A binder for this site on an archaeal polymerase nucleotidyl transferase domain-containing protein has to cover nonpolar side chains spread across helices, strands and loops, while accommodating the charged groups and exposed backbone among them. Burying hydrocarbon is generally favorable, but burying a polar group without a partner is costly. All structures and binding effects described here were computed, and none is an experimental finding.

Target sequence: MKERIKRLFFNSTLRRWHFGTLLQELKISRERLNHFLKELQNEQFVHRIKPEGKMPYYIANRETAKFRVEKRLYGLKLLEKLFEHLNSCEGITTAILFGSFARGDWSKSSDIDLFIYGDDSQVQKGIFEAQLGREIQLFTYSDPREMKKQLDPAVIPNIAKGFHITESIEPFEVRVHV

Starting minibinder sequence: MLARFEAALELPLGSEEMISQLKSLREEFREERRAARESGEDDDDDEEVKQMRLSLESAFGFYQWWRDN

Residues numbered up to 69 belong to the binder, and all higher numbers here belong to the target. The binder's third helix made most of the starting contacts, running from the target's E167 and H164, past F172 and I156, to K148. From the first helix, F5 and L9 leaned against the target's K161. Each step modified the current lead, initially this starting design, and was compared with it.

Step 1, L9K/K23E, was predicted to impair binding. In the first helix, L9 had rested against the target's P157 and K161. Lysine lost the proline contact and put a positive charge near K161, a plausible penalty even though the binder's E6 gained a salt bridge there. Position 23, in the second helix, had no steady target contact in either form. The starting design remained the lead.

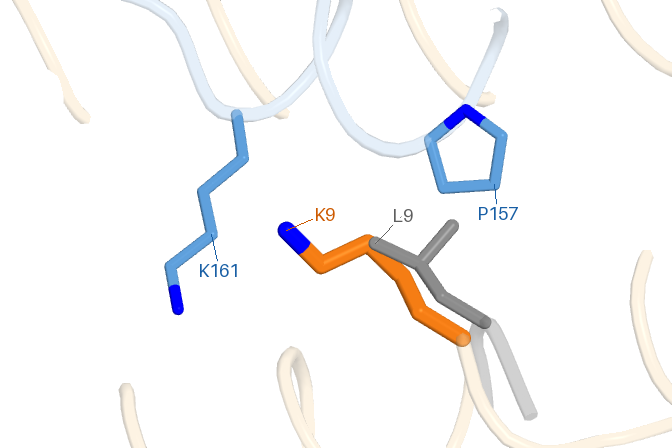
L9K near the target's P157 and K161, with the old side chain in gray, the new one in orange and target residues in blue. Dashes in these pictures mark polar contacts in a single prediction; the description keeps to bonds found in a majority of the models.

Step 2 introduced W66D near the end of the third helix and was predicted to be neutral. Tryptophan had lain against the target's K148 and P153. Aspartate gave up that packing, kept the backbone hydrogen bond to K148 and added a salt bridge to it. The ion pair, with new contacts from neighboring F62 and W65, may have offset the lost ring. The change was not kept.

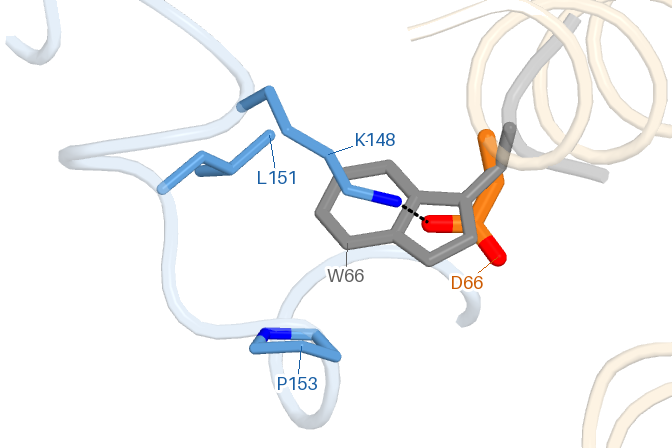
W66D beside the target's K148, L151 and P153.

With E57I/F62E in step 3, predicted affinity decreased sharply. Both positions lie in the third helix, where E57 had only grazed the target's I169 and F172, while F62 had sat against I156 and F172. The variant could not be placed reliably, leaving its contacts unknown. A carboxylate facing those nonpolar residues was a likely liability, although E57I may have contributed. The pair was dropped.

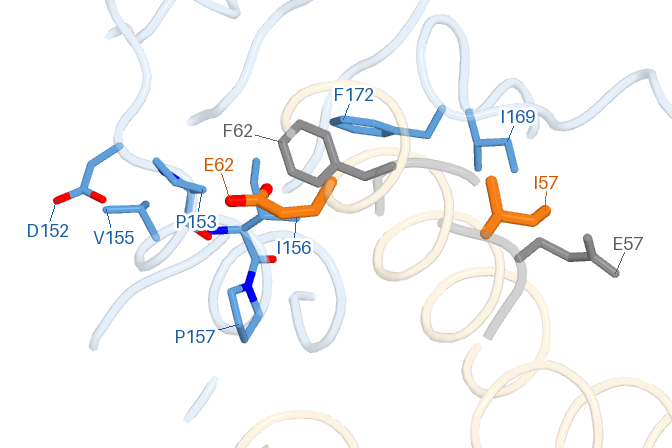
F62E and E57I, laid onto the earlier design's pose, near the target's I156, I169 and F172.

Step 4, F62M/N69H, was expected to enhance affinity. Methionine kept the contacts with the target's I156 and F172 and also reached I159 and A160, perhaps because a flexible nonpolar chain follows an uneven surface more easily than a ring. At the binder's C-terminus, H69 replaced a backbone hydrogen bond to K148 with packing against P144 and K148. Neither change was tested alone, and both entered the new lead.

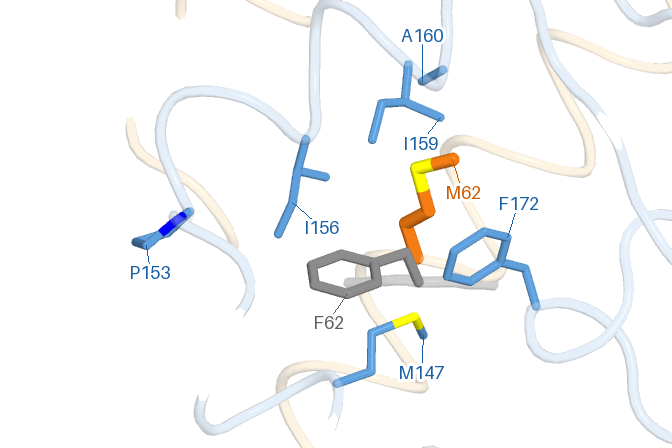
F62M among the target's I156, I159, A160 and F172.

In step 5, S58F was predicted to be beneficial. Serine, in the middle of the third helix, had hydrogen-bonded to the target's H164. Phenylalanine gave up that bond but contacted I96, F115, H164, I169 and F172, while the binder's M62 drew away from I159 and A160. As this was a single change, the gain belonged to position 58, probably because the ring filled a largely hydrophobic pocket that serine left open. F58 was carried forward.

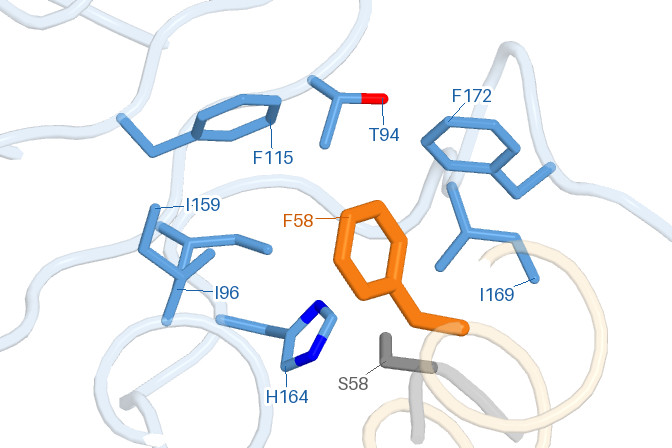
S58F with the target's I96, F115, H164, I169 and F172.

Predicted affinity decreased in step 6, which combined E6K/F58Y. Tyrosine retained most of the pocket contacts but lost the target's F115, and its hydroxyl may have been awkward to bury. In the first helix, K6 still touched K161, as glutamate had, but now carried the same charge. Either change could have been responsible, and the current lead stood.

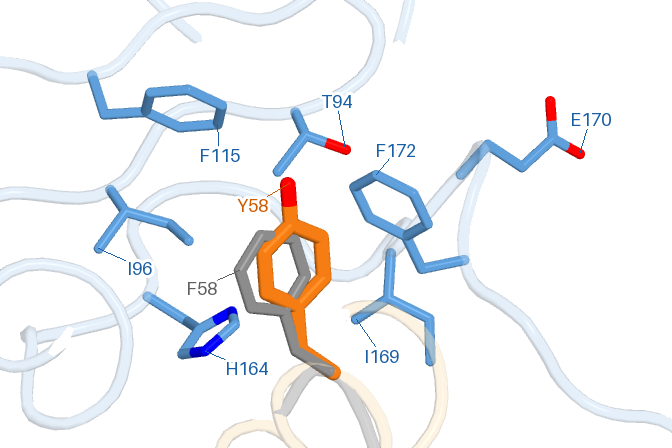
F58Y near the target's I96, F115, H164 and F172.

Step 7 brought F5L/L54W and was predicted to be deleterious. F5 had covered the target's A160 and K161, whereas the smaller leucine scarcely reached K161. In the third helix, W54 preserved leucine's contacts with H164, E167 and I169 and added a hydrogen bond to the E167 backbone, but the binder's K50 lost its salt bridge to E167. Those losses apparently outweighed the new bond, and neither change was kept.

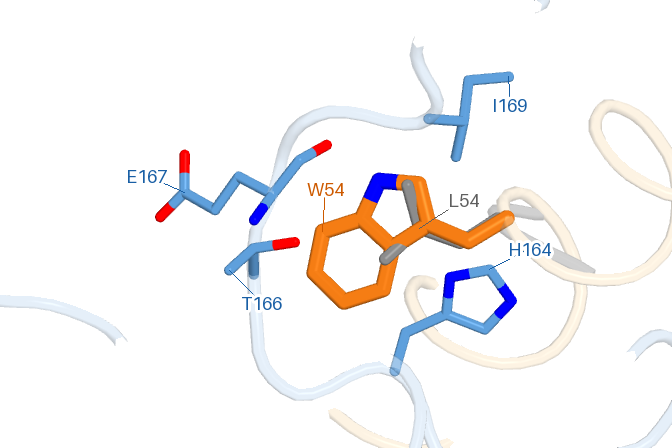
L54W alongside the target's H164, E167 and I169.

E6D, in step 8, was expected to leave affinity about the same. Aspartate kept the negative charge but, being one carbon shorter, nearly lost contact with the target's K161. That contact therefore seemed to contribute little, and the current lead retained E6.

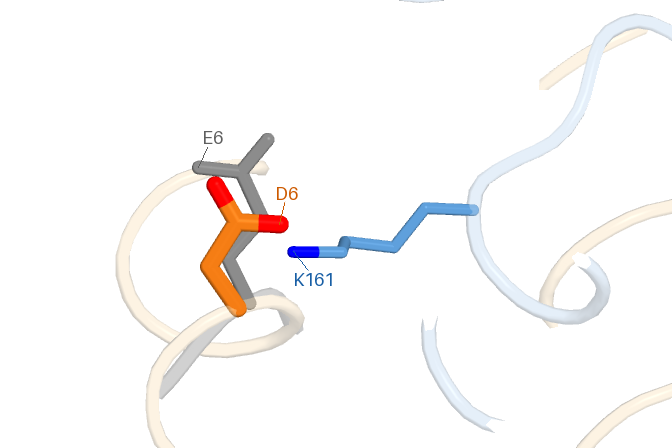
E6D next to the target's K161.

Step 9, S55Q/Y63L, was predicted to improve binding. In the current lead, S55 of the third helix had only brushed the target's A160, G162 and H164. The longer glutamine hydrogen-bonded to the backbone of K161 and G162, a role well suited to an amide. Farther along the helix, L63 gave up most of tyrosine's contact with I156. The new bonds offered the likelier explanation, though the changes were not separated. Both were carried forward.

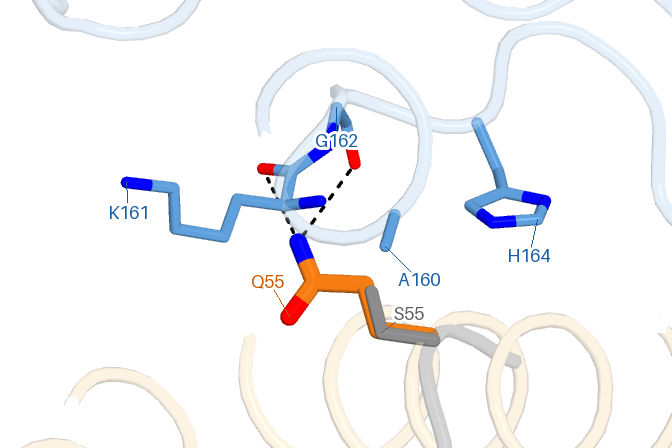
S55Q near the target's A160, K161, G162 and H164.

For Q55A/F58I in step 10, the prediction was a large decrease in affinity. Alanine could not make glutamine's bonds to the target backbone. Isoleucine touched A160, H164 and F172 but lost I96, F115 and I169, suggesting that a short, branched side chain could not fill the pocket. With both sets of interactions diminished at once, their shares of the loss were unclear. The lead was unchanged.

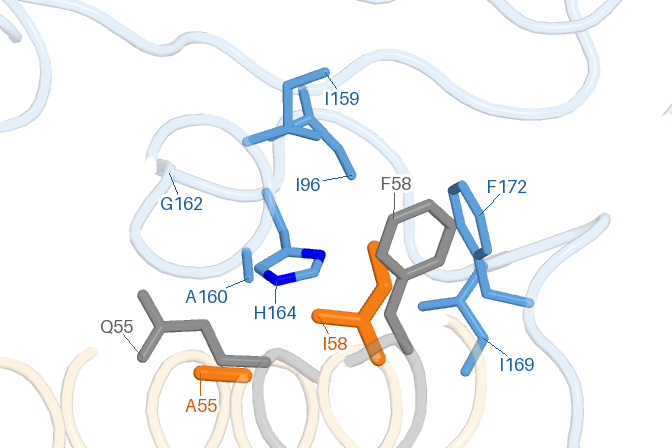
F58I and Q55A with the target's I96, G162, H164 and F172.

Step 11, L54R/F58S, was expected to reduce affinity greatly. Arginine kept leucine's contacts with the target's H164 and E167 and formed a salt bridge to E167, but the bridge from the binder's K50 disappeared, so one ion pair merely replaced another. Serine recovered its hydrogen bond to H164 while vacating the pocket. Given step 5, losing the ring was probably a major cost. The variant was set aside.

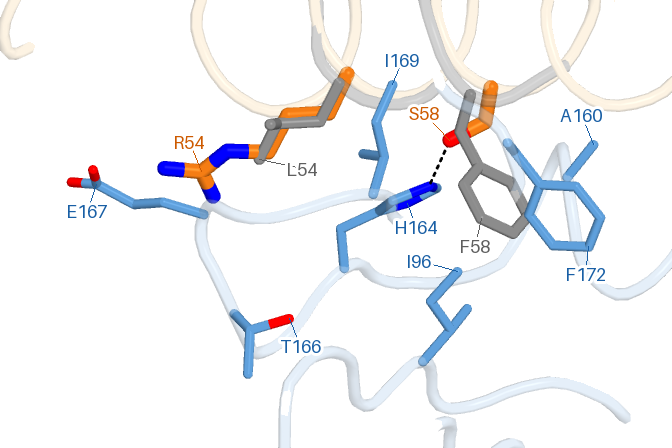
F58S and L54R near the target's I96, H164, E167 and F172.

In step 12, L13Q/E57M was predicted to be strongly deleterious. L13, in the loop after the first helix, had come to cover the target's P153, I156 and P157, and polar glutamine held only P157. M57 gained packing against I169, but F58 lost that contact and M62 lost I156. Uncovering the nonpolar patch and disturbing neighboring side chains could both have mattered. Neither change was adopted.

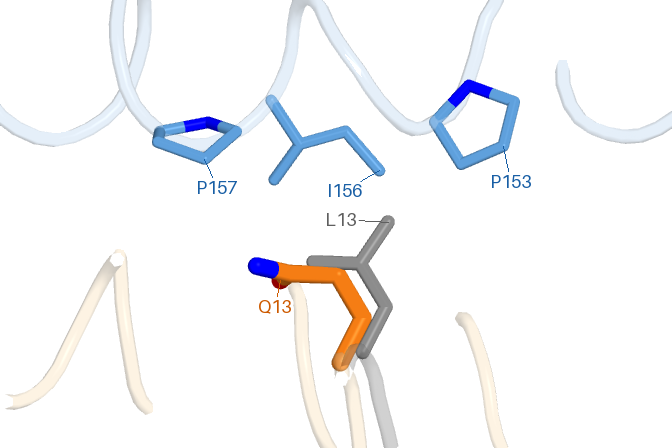
L13Q beside the target's P153, I156 and P157.

Q55Y/F58L, step 13, was predicted to impair binding severely. Tyrosine still hydrogen-bonded to the backbone of the target's K161 and G162. Leucine kept most pocket contacts and added A160, but missed F115. Elsewhere, the binder's K50 lost its salt bridge, and F5 and L13 each lost a contact. A poorer fit without the ring at 58 was plausible, but the contacts did not fully explain so large a drop. The current lead stayed.

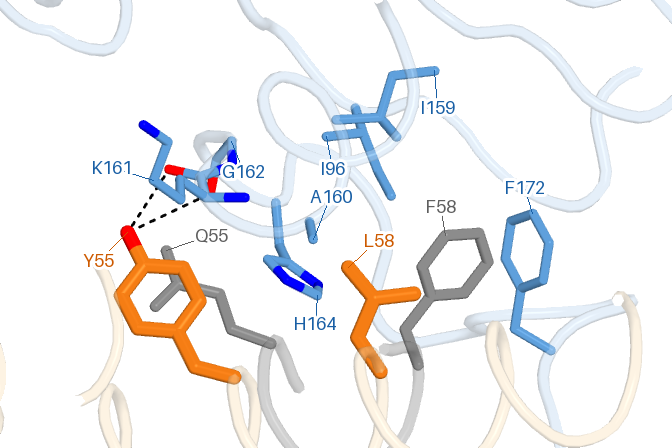
F58L and Q55Y with the target's I96, K161, G162, H164 and F172.

Step 14 paired L54N/F58Y, and predicted affinity decreased. Asparagine kept the target's H164 and exchanged E167 for I169. Tyrosine this time retained all of phenylalanine's partners, including F115, and added T94, so reaching F115 did not guarantee a favorable result. Burying the hydroxyl or making position 54 polar may have carried a cost that the contacts did not reveal. The pair was not kept.

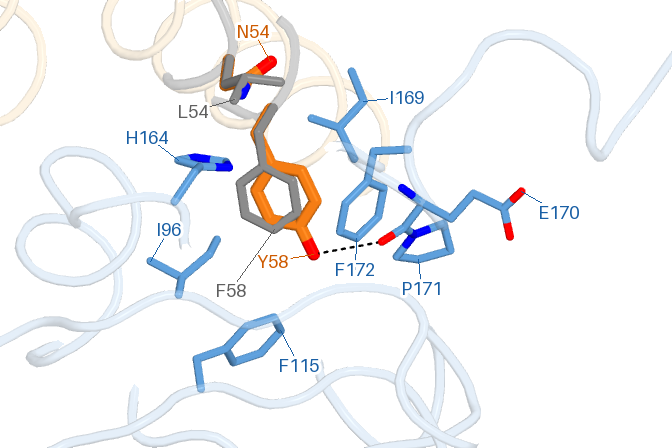
F58Y and L54N near the target's I96, F115, H164 and I169.

The changes in step 15, L9E/Q51E, were expected to reduce affinity drastically. L9 had lain against the target's A160 and K161. Q51, in the third helix, had contacted F163 and H164 and hydrogen-bonded to the H164 backbone. No dependable binding geometry emerged for the variant. Both changes put charge at contact positions, and glutamate lacks glutamine's side-chain hydrogen-bond donor, but these remained only possible causes. The lead was retained.

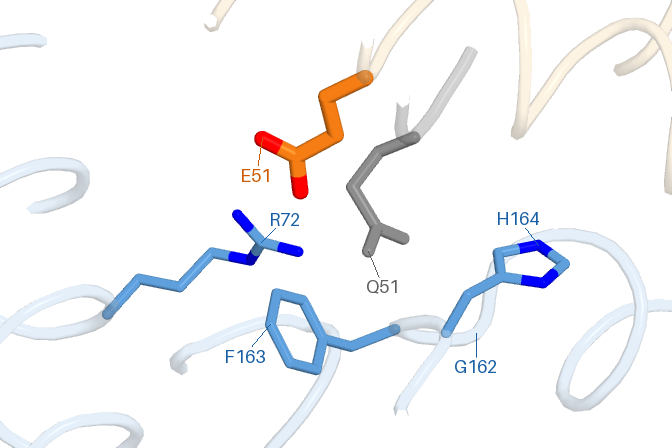
Q51E with the target's R72, G162, F163 and H164.

Step 16, L9F/Q55E, was predicted to be deleterious. Phenylalanine kept the target's A160 and K161 and added P157. Glutamate, although nearly the same shape as glutamine, lost the hydrogen bonds to K161 and G162, as would be expected if they required a donor. That loss may have outweighed the added packing, or the ring may itself have fitted poorly. Neither change was carried forward.

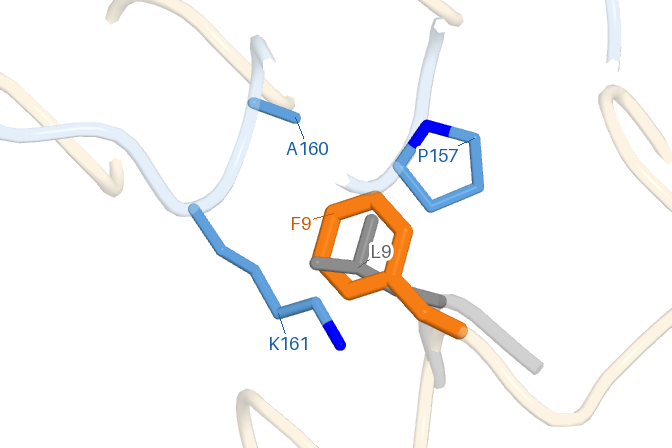
L9F against the target's P157, A160 and K161.

With L9I/E57V, step 17 was predicted to impair binding. Isoleucine added the target's P157 to leucine's contacts, and V57 touched I169 and E173. However, the binder's F58 lost I169, L13 lost P153 and F60 lost V174. These shifts, or the modest helix propensity of both beta-branched replacements, may have accounted for the result. The current lead stood.

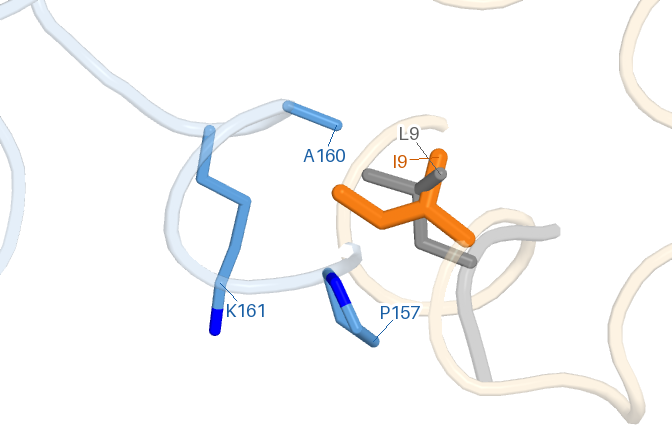
L9I beside the target's P157, A160 and K161.

The best design overall was the lead from step 9, carrying S55Q/S58F/F62M/Y63L/N69H. Its predicted affinity was far higher than that of the starting design, and its interface was modelled with confidence.

Final minibinder sequence: MLARFEAALELPLGSEEMISQLKSLREEFREERRAARESGEDDDDDEEVKQMRLQLEFAFGMLQWWRDH

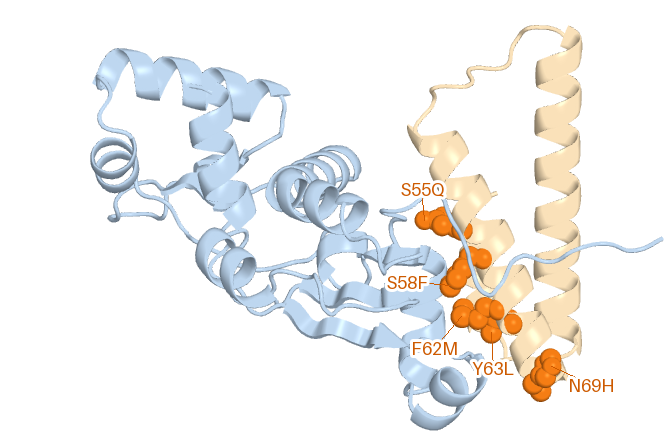
The whole final complex, with the target in pale blue, the binder in pale orange and side chains that differ from the start as orange spheres.

For this target, the predictions favored above all a phenylalanine at binder position 58, in the pocket formed by I96, F115, H164, I169 and F172. Around it, they favored flexible, nonpolar M62 against I156 and F172, and glutamines at 51 and 55 hydrogen-bonding to the target backbone at H164, K161 and G162. Nonpolar F5, L9 and L13 covered the target's surface from P153 to K161, while L54 and the K50 salt bridge engaged E167. W65 and W66 lay against K148, although aspartate served about equally at 66, as it did at 6.

The predictions argued against charge at 9 or 62, a polar residue at 13, glutamate at 51 or 55, and smaller or hydroxyl-bearing side chains at 58. No variant that replaced L54 or made E57 nonpolar was favored either. Most of these cautions came from paired changes and were therefore less certain than the predicted preference for phenylalanine over serine at 58.